The target is a nucleotidyltransferase domain from Archaeoglobales.

Target sequence: MIYQPALSETKRAAIDEFVRELMKRYGERVKRVILFGSVARGDIHSESDIDVLIIGSLTLDDVIGISYPILLKYGELISPHIMSEEHYSMLKSRNSGFIKSVEREGIVLV

Starting nanobody, numbered sequentially along its chain: DVQLVESGGGLVQPGGSLRLSCAASESLENLPRMAWYRQGPGEQRELVAVILLSGRAFYADSVKGRFTISRDNAKNMVYLLMSNLRPEDTAVYYCNRVGARPWGQGTQVTVSS

This is the structural model for those sequences.
């Protein structure tokens, strides 16, 4: 269950279904899933996308196969950002501003 | 930025077919995720179909098996072939990039019983 009191019912349902389907289909290839951006900060507007960082060995096509049916069902666009664990570690070691903000503000889902 | 103009709507009997067209002002090679949406009377706009640059397509359950989205990159056109139309398919249909604003004028489809 995601604790974010500003999160709408459709966004909550979309995120829950996304994580469930992702882990069901690709669980062995997923290391971490982190909700970030405006939704994670609680600065949510009705038109806000749902930004997720997925650390694992997946392609964009793998994730679109889950996120686009969710978009069609709930009207909520999940914007995936996918990287390997090695790439994540490299960006962290280089003091990436993106990684810093995800670590500061992100909500770990997996 | 990109202009998208919908056309091909009209009045059709239940069970009929229509092909909607969406003309893009720039190359579709730069528009990797295109979609058709619709808005019925008193309803919220809903996504109907999506097509990727690769040709992979996704459909709402309500239209799956009856509607086909396609793209012709050479003509900068996106299409929606609608078959076995039902009164509940009555709506203004809009073409856009997934997640983008603003909306065009749309094209009216009316399925009269």
């Amino acid at each position: 269950m995601i604790y974010q009191p500003a999160l709408s019912e459709t966004k909550r349902a979309a995120i829950d279904e996304f994580v469930r389907e992702l882990m069901k289909r690709y669980g062995e290839r997923v290391k971490r899933v982190i909700l970030f951006g405006s939704v994670a900060r609680g600065d949510i507007h009705s038109e806000s996308d749902i930004d997720v960082l997925i650390i694992g060995s997946l392609t964009l096509d793998d994730v679109i196969g889950i996120s686009y049916p969710i978009l069609l069902k709930y009207g909520e666009l999940i914007s995936p950002h996918i990287m390997s664990e090695e790439h994540y570690s490299m960006l962290k070691s280089r003091n990436s501003g993106f990684i810093k903000s995800v670590e500061r503000e992100g909500i770990v889902l997996v | 930025d990109v202009q998208l103009v919908e056309s091909g709507g009209g009045l059709v009997q239940p069970g009929g077919s229509l092909r909607l067209s969406c003309a893009a002002s720039e190359s579709l090679e730069n528009l990797p995720r295109m979609a058709w949406y619709r808005q019925g009377p008193g309803e919220q706009r809903e996504l109907v179909a999506v097509i990727l640059l690769s040709g992979r397509a996704f459909y709402a359950d309500s239209v799956k098996g009856r509607f086909t989205i396609s793209r012709d990159n050479a003509k900068n056109m996106v299409y929606l072939l609608m078959s076995n139309l039902r009164p509940e398919d009555t709506a203004v249909y809009y073409c856009n990039r997934v997640g983008a604003r603003p909306w065009g004028q749309g094209t009216q489809v009316t399925v009269s019983s």

All structures and binding outcomes here are computer predictions, not measurements.

The first variant has leucine in place of the binder's Phe58, a CDR2 residue that rests against the target's Ile64, Tyr68 and Pro69. This edit is predicted to yield a looser binder, so the starting design remains the reference, the best design so far. The variant has no reliable pose, but leucine probably cannot cover this helical surface as a flat ring does.

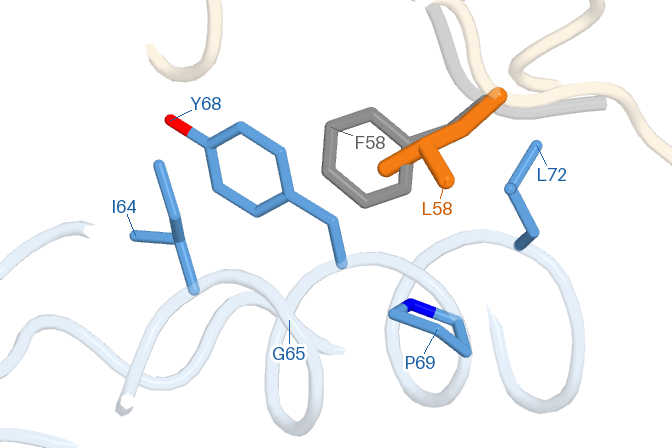
Leucine in place of Phe58 near the target's Ile64, Tyr68 and Pro69, with the old side chain gray, the new one orange and target residues blue. Throughout, dashed lines are the polar contacts of just the one model drawn; the text goes by what most predictions agree on, which may be fewer bonds.

The binder's Val50, also in CDR2, touches the target's Tyr68. With isoleucine in its place, the prediction is a better binder, which becomes the reference. Ile50 keeps Tyr68 and also reaches the target's Leu72, so the extra carbon likely fills a small hydrophobic gap.

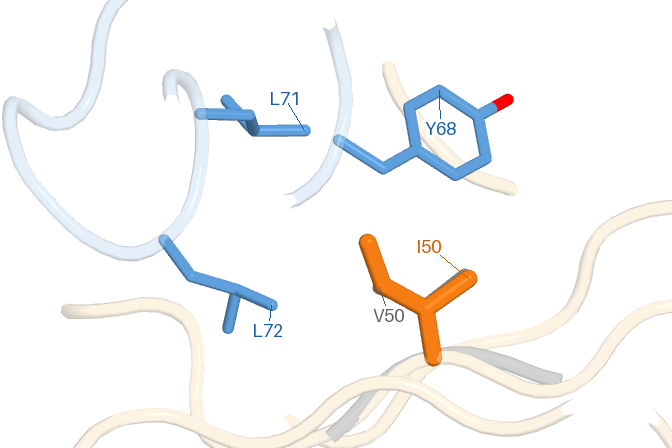
Isoleucine in place of Val50, with the target's Tyr68, Leu71 and Leu72.

In this reference, Val98 of CDR3 lies against the target's Tyr68. If the binder is given lysine here, it is predicted to bind far worse. Lys98 leaves Tyr68 for the target's Leu71 and Leu77, plausibly bringing a charge among nonpolar groups that cannot compensate for it.

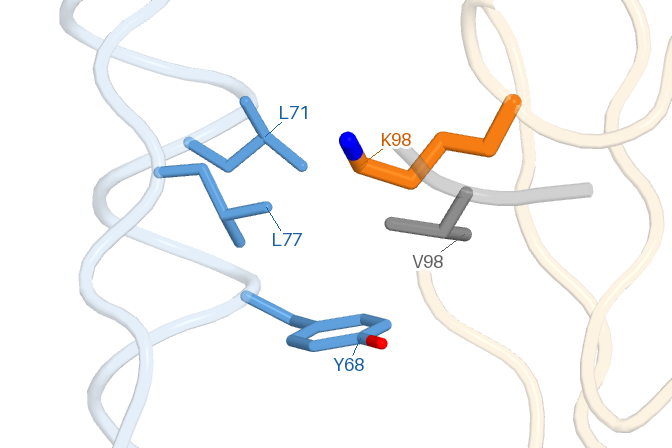
Lysine in place of Val98, with the target's Tyr68, Leu71 and Leu77.

Asparagine in place of the binder's Phe58 removes the ring that meets the target's Ile64, Tyr68 and Pro69. The edit yields a much looser binder in the prediction, with no dependable pose. A small polar amide is presumably a poor partner for this largely nonpolar patch.

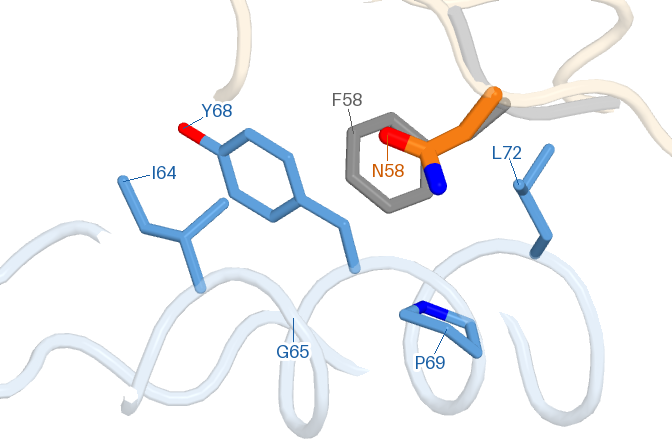
Asparagine in place of Phe58, with the target's Ile64, Tyr68 and Pro69.

Arg33, in the binder's CDR1, lies against the target's Tyr68 and hydrogen-bonds to it. Tyrosine in place of Arg33: a far worse binder, by computation. The complex is too uncertain to read contacts from, though a rigid ring may be unable to follow arginine's flexible path.

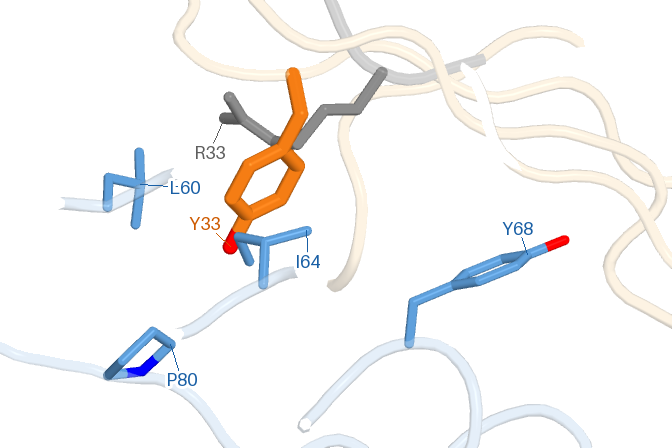
Tyrosine in place of Arg33, with the target's Leu60, Ile64, Tyr68 and Pro80.

Serine in place of Arg33 puts a short polar side chain at the same contact with the target's Tyr68. Given this edit, the binder is expected to bind much worse. No trustworthy pose emerges; serine can form hydrogen bonds but probably lacks the reach needed here.

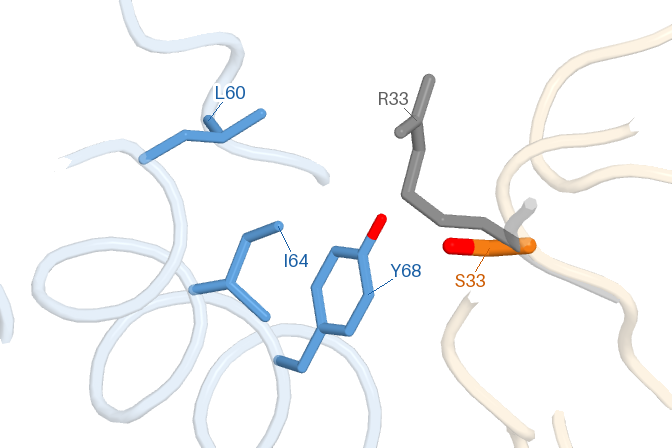
Serine in place of Arg33, laid onto the reference pose, with the target's Leu60, Ile64 and Tyr68.

The next variant has phenylalanine in place of the binder's Ile50, which touches the target's Tyr68 and Leu72. This is expected to yield a far looser binder. Its placement on the target is unresolved, and a likely reason is that a space suited to isoleucine cannot take a whole ring.

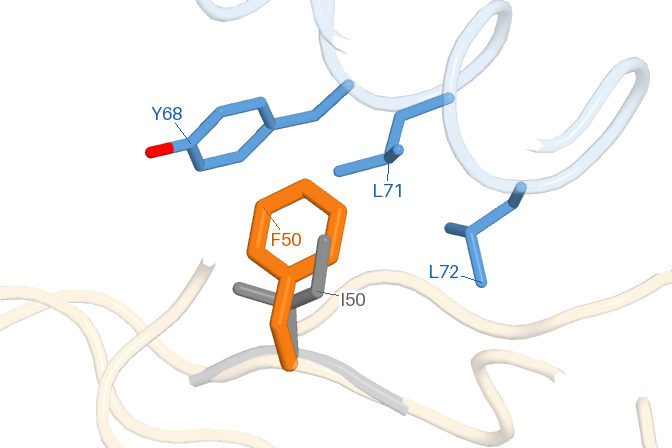
Phenylalanine in place of Ile50, laid onto the reference pose, with the target's Tyr68, Leu71 and Leu72.

Histidine in place of the binder's Val98, which contacts the target's Tyr68: a worse binder, as modelled. His98 touches the target's Leu71 instead, and a salt bridge between the binder's Arg101 and the target's Glu47 disappears. Like lysine, histidine is polar and gives up Tyr68, suggesting that this site favors a nonpolar side chain.

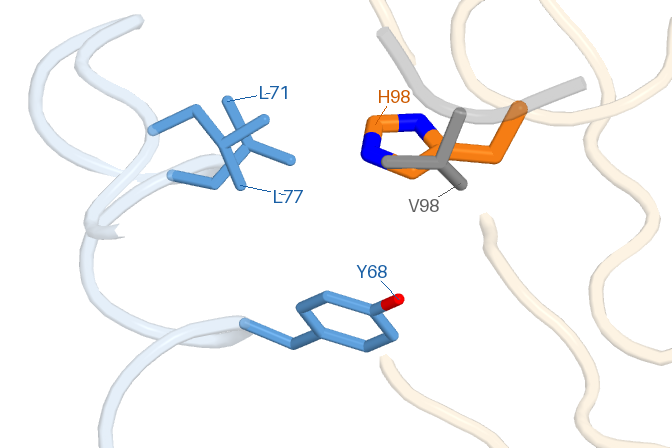
Histidine in place of Val98, with the target's Tyr68, Leu71 and Leu77.

Leucine in place of Ile50 moves the branch point of the side chain that meets the target's Tyr68 and Leu72. With this edit, the binder is predicted to bind worse. Leu50 keeps only Tyr68, and the binder's Phe58 loses the target's Ile64. Since leucine and isoleucine are isomers, shape appears to matter as well as hydrophobicity.

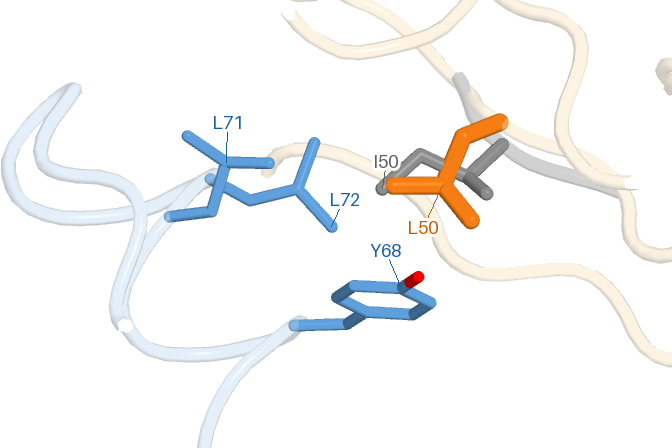
Leucine in place of Ile50, with the target's Tyr68, Leu71 and Leu72.

Tyrosine in place of the binder's Phe58 adds a hydroxyl to the ring facing the target's Ile64, Tyr68 and Pro69. The edit yields a predicted binder about equivalent to the reference and is not carried forward. Tyr58 loses Ile64 but holds Tyr68 and Pro69, which suggests that a ring against those two is what counts.

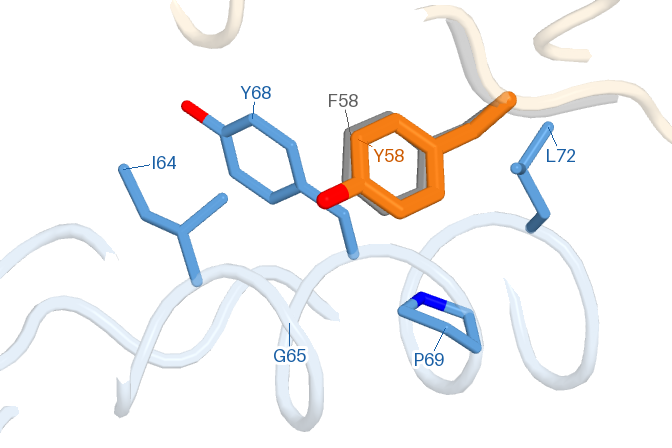
Tyrosine in place of Phe58, with the target's Ile64, Tyr68 and Pro69.

The binder's Arg56, in CDR2, only grazes the target's Asp61 and Gly65. Asparagine in its place: essentially no change in predicted binding, and the arginine stays. Asn56 makes no lasting contact with the target, so arginine's faint touch seems to contribute little in this reference.

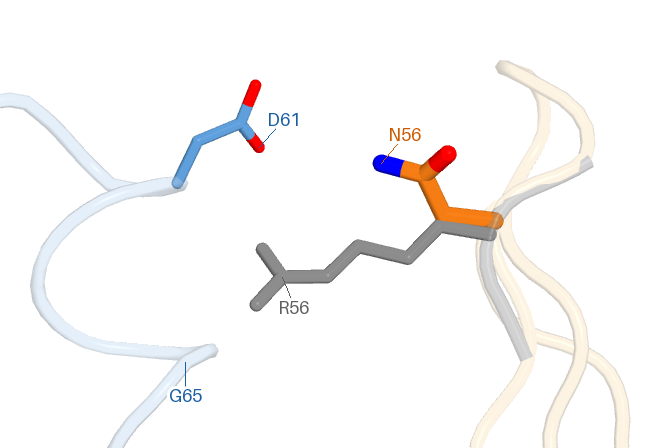
Asparagine in place of Arg56, with the target's Asp61 and Gly65.

Isoleucine in place of Arg33 offers a purely nonpolar side chain where arginine packs against and hydrogen-bonds to the target's Tyr68. If the binder is given this edit, it is expected to bind far worse. Again no pose can be trusted. Aromatic, small polar and aliphatic replacements all fare badly, pointing to arginine's combination of length and a flat, charged tip.

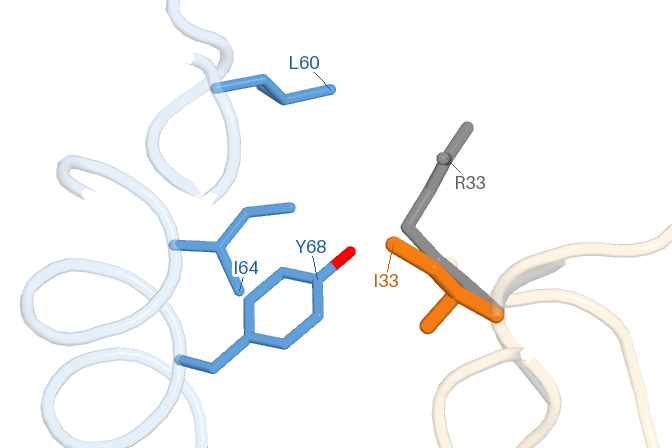
Isoleucine in place of Arg33, laid onto the reference pose, with the target's Leu60, Ile64 and Tyr68.

Another variant has isoleucine in place of the binder's Phe58, the ring on the target's Ile64, Tyr68 and Pro69. This is computed to yield a much looser binder, without a well-defined pose. Of the replacements here only tyrosine holds up, so a broad aromatic face seems necessary and hydrophobicity alone insufficient.

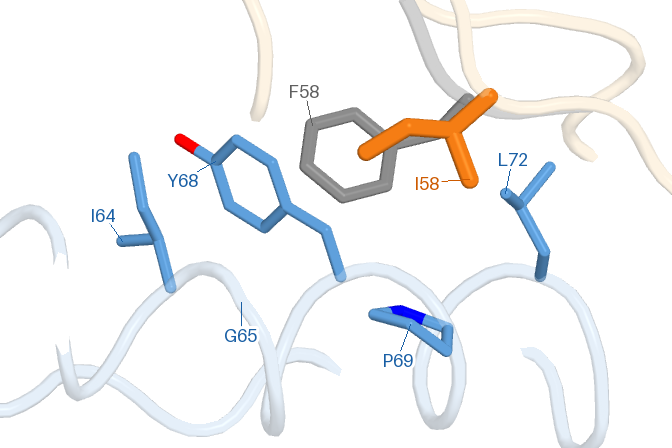
Isoleucine in place of Phe58, with the target's Ile64, Tyr68 and Pro69.

Leucine in place of the binder's Val98 lengthens the side chain touching the target's Tyr68. The predicted result is a better binder, and the new reference. Leu98 keeps Tyr68 and adds the target's Leu71, while the binder loses the Arg33 hydrogen bond to Tyr68 and the Arg101 salt bridge to the target's Glu47. Better nonpolar packing apparently outweighs both, so Arg33's value probably goes beyond its hydrogen bond.

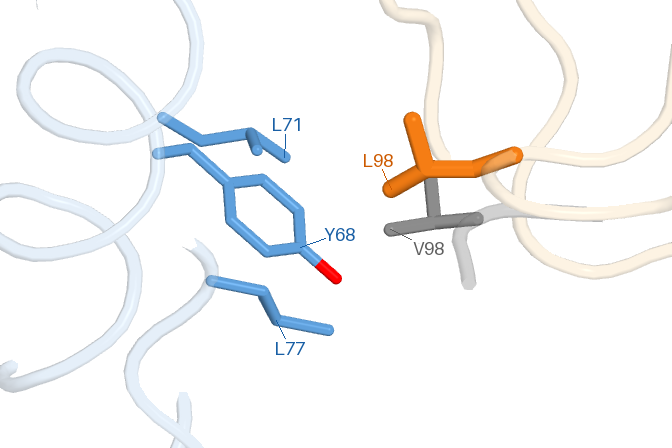
Leucine in place of Val98, with the target's Tyr68, Leu71 and Leu77.

In this reference, Arg56 hydrogen-bonds to the backbone of the target's Asp61. If the binder is given histidine in place of Arg56, it is predicted to bind far worse. His56 has no stable target contact. The lost bond may matter, since the earlier neutral asparagine edit was made when arginine barely reached the target.

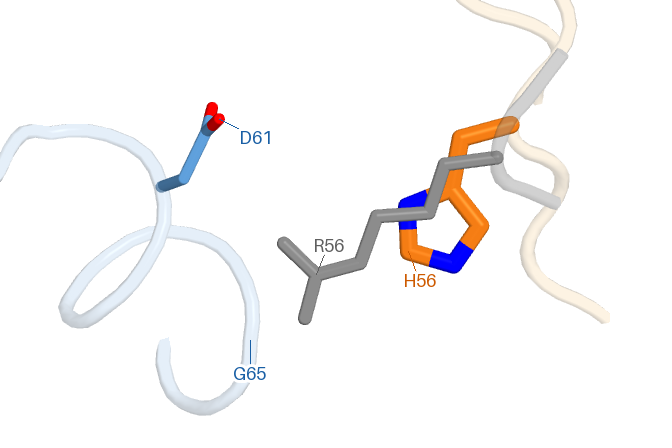
Histidine in place of Arg56, with the target's Asp61 and Gly65.

The binder's Gly99, in CDR3, makes no consistent contact with the target. Lysine in its place is predicted to yield a tighter binder, and this variant becomes the reference. Lys99 forms a salt bridge with the target's Asp49 and lies against its Leu77, both loop residues. Unlike lysine at position 98, it finds an acidic partner, which likely explains the difference.

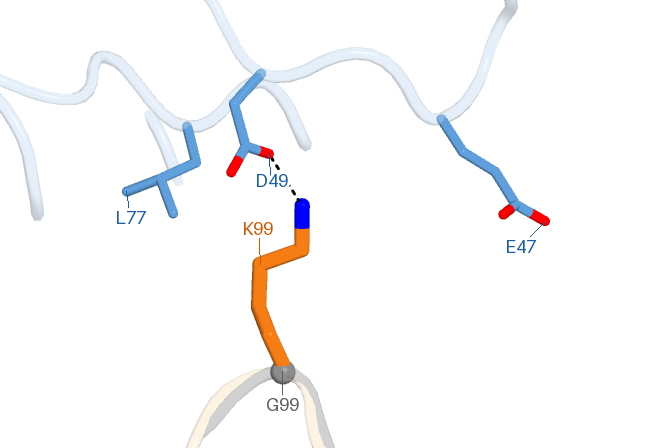
Lysine in place of Gly99, with the target's Glu47, Asp49 and Leu77.

Tyrosine in place of the binder's Lys99, which engages the target's Asp49 and Leu77: a worse binder, by prediction. Tyr99 touches the target's Leu71 and Leu77 but cannot form the salt bridge. The charge pair seems worth more here than added packing.

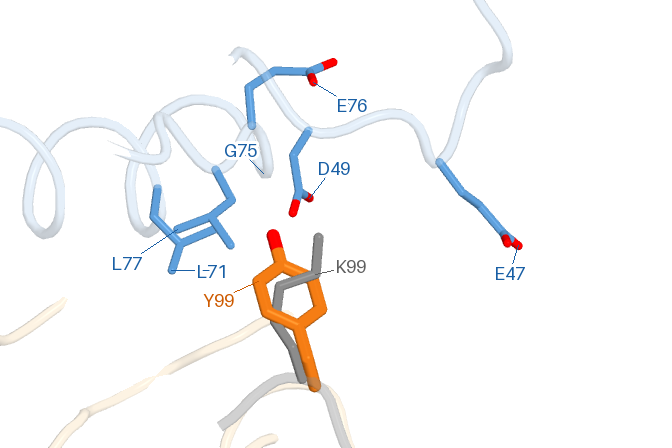
Tyrosine in place of Lys99, with the target's Asp49, Leu71 and Leu77.

Phenylalanine in place of Ile50, between the target's Tyr68 and Leu72, now comes in a binder carrying Leu98 and Lys99. With it, the binder is expected to bind far worse. Phe50 touches the target's Tyr68, Leu71 and Leu72, but the binder's Arg33 and Leu98 lose Tyr68 and its Phe58 loses Ile64. The ring seems to gain its contacts by crowding out its neighbors.

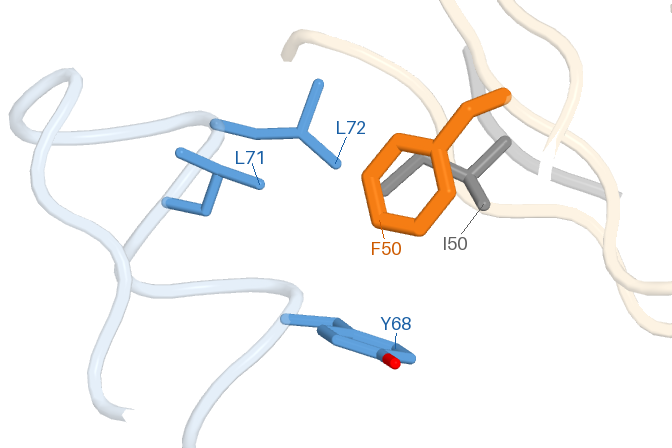
Phenylalanine in place of Ile50, with the target's Tyr68, Leu71 and Leu72.

Phenylalanine in place of the binder's Arg56 removes the side chain that bonds to the backbone of the target's Asp61. The edit is expected to yield a far looser binder. Phe56 finds no steady partner, although the binder's Phe58 gains the target's Gly65. As with histidine, the lost hydrogen bond is a plausible cause, though a ring may also simply fit badly here.

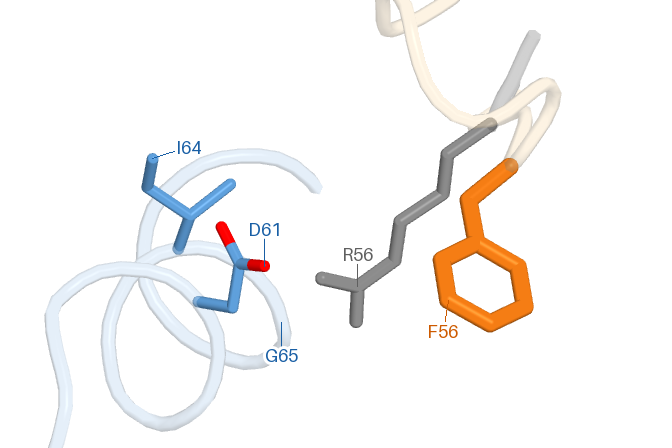
Phenylalanine in place of Arg56, with the target's Asp61, Ile64 and Gly65.

The best design overall carries isoleucine in place of Val50, leucine in place of Val98 and lysine in place of Gly99. It is predicted to bind far better than the starting nanobody, with a confidently modelled interface.

Final sequence: DVQLVESGGGLVQPGGSLRLSCAASESLENLPRMAWYRQGPGEQRELVAIILLSGRAFYADSVKGRFTISRDNAKNMVYLLMSNLRPEDTAVYYCNRLKARPWGQGTQVTVSS

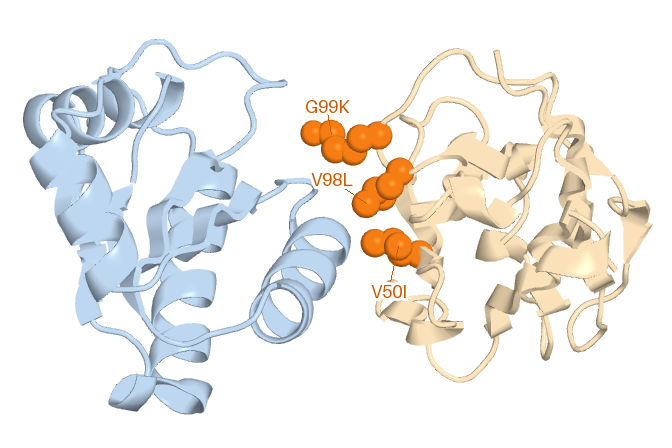
The whole final complex, with the target pale blue, the binder pale orange and the side chains that differ from the start as orange spheres.

The predictions favor a binder that closely surrounds the target's Tyr68, as Arg33, Ile50, Leu52, Phe58 and Leu98 do. Binder position 33 favors arginine, and position 58 an aromatic ring, phenylalanine or tyrosine, against the target's Tyr68 and Pro69. Positions 50 and 98 favor aliphatic side chains of the right shape: isoleucine reaching the target's Leu72, and leucine reaching its Leu71. The binder's framework Leu47 also covers those two leucines, though neither it nor Leu52 is varied here.

Around this core, the predictions favor lysine at binder position 99 to pair with the target's Asp49, and arginine at 56 where it can reach the backbone of the target's Asp61. They disfavor replacing Arg33, removing the ring at 58, putting leucine or a bulky ring at 50, placing polar or charged groups at 98, and trading the long basic side chains at 56 and 99 for rings.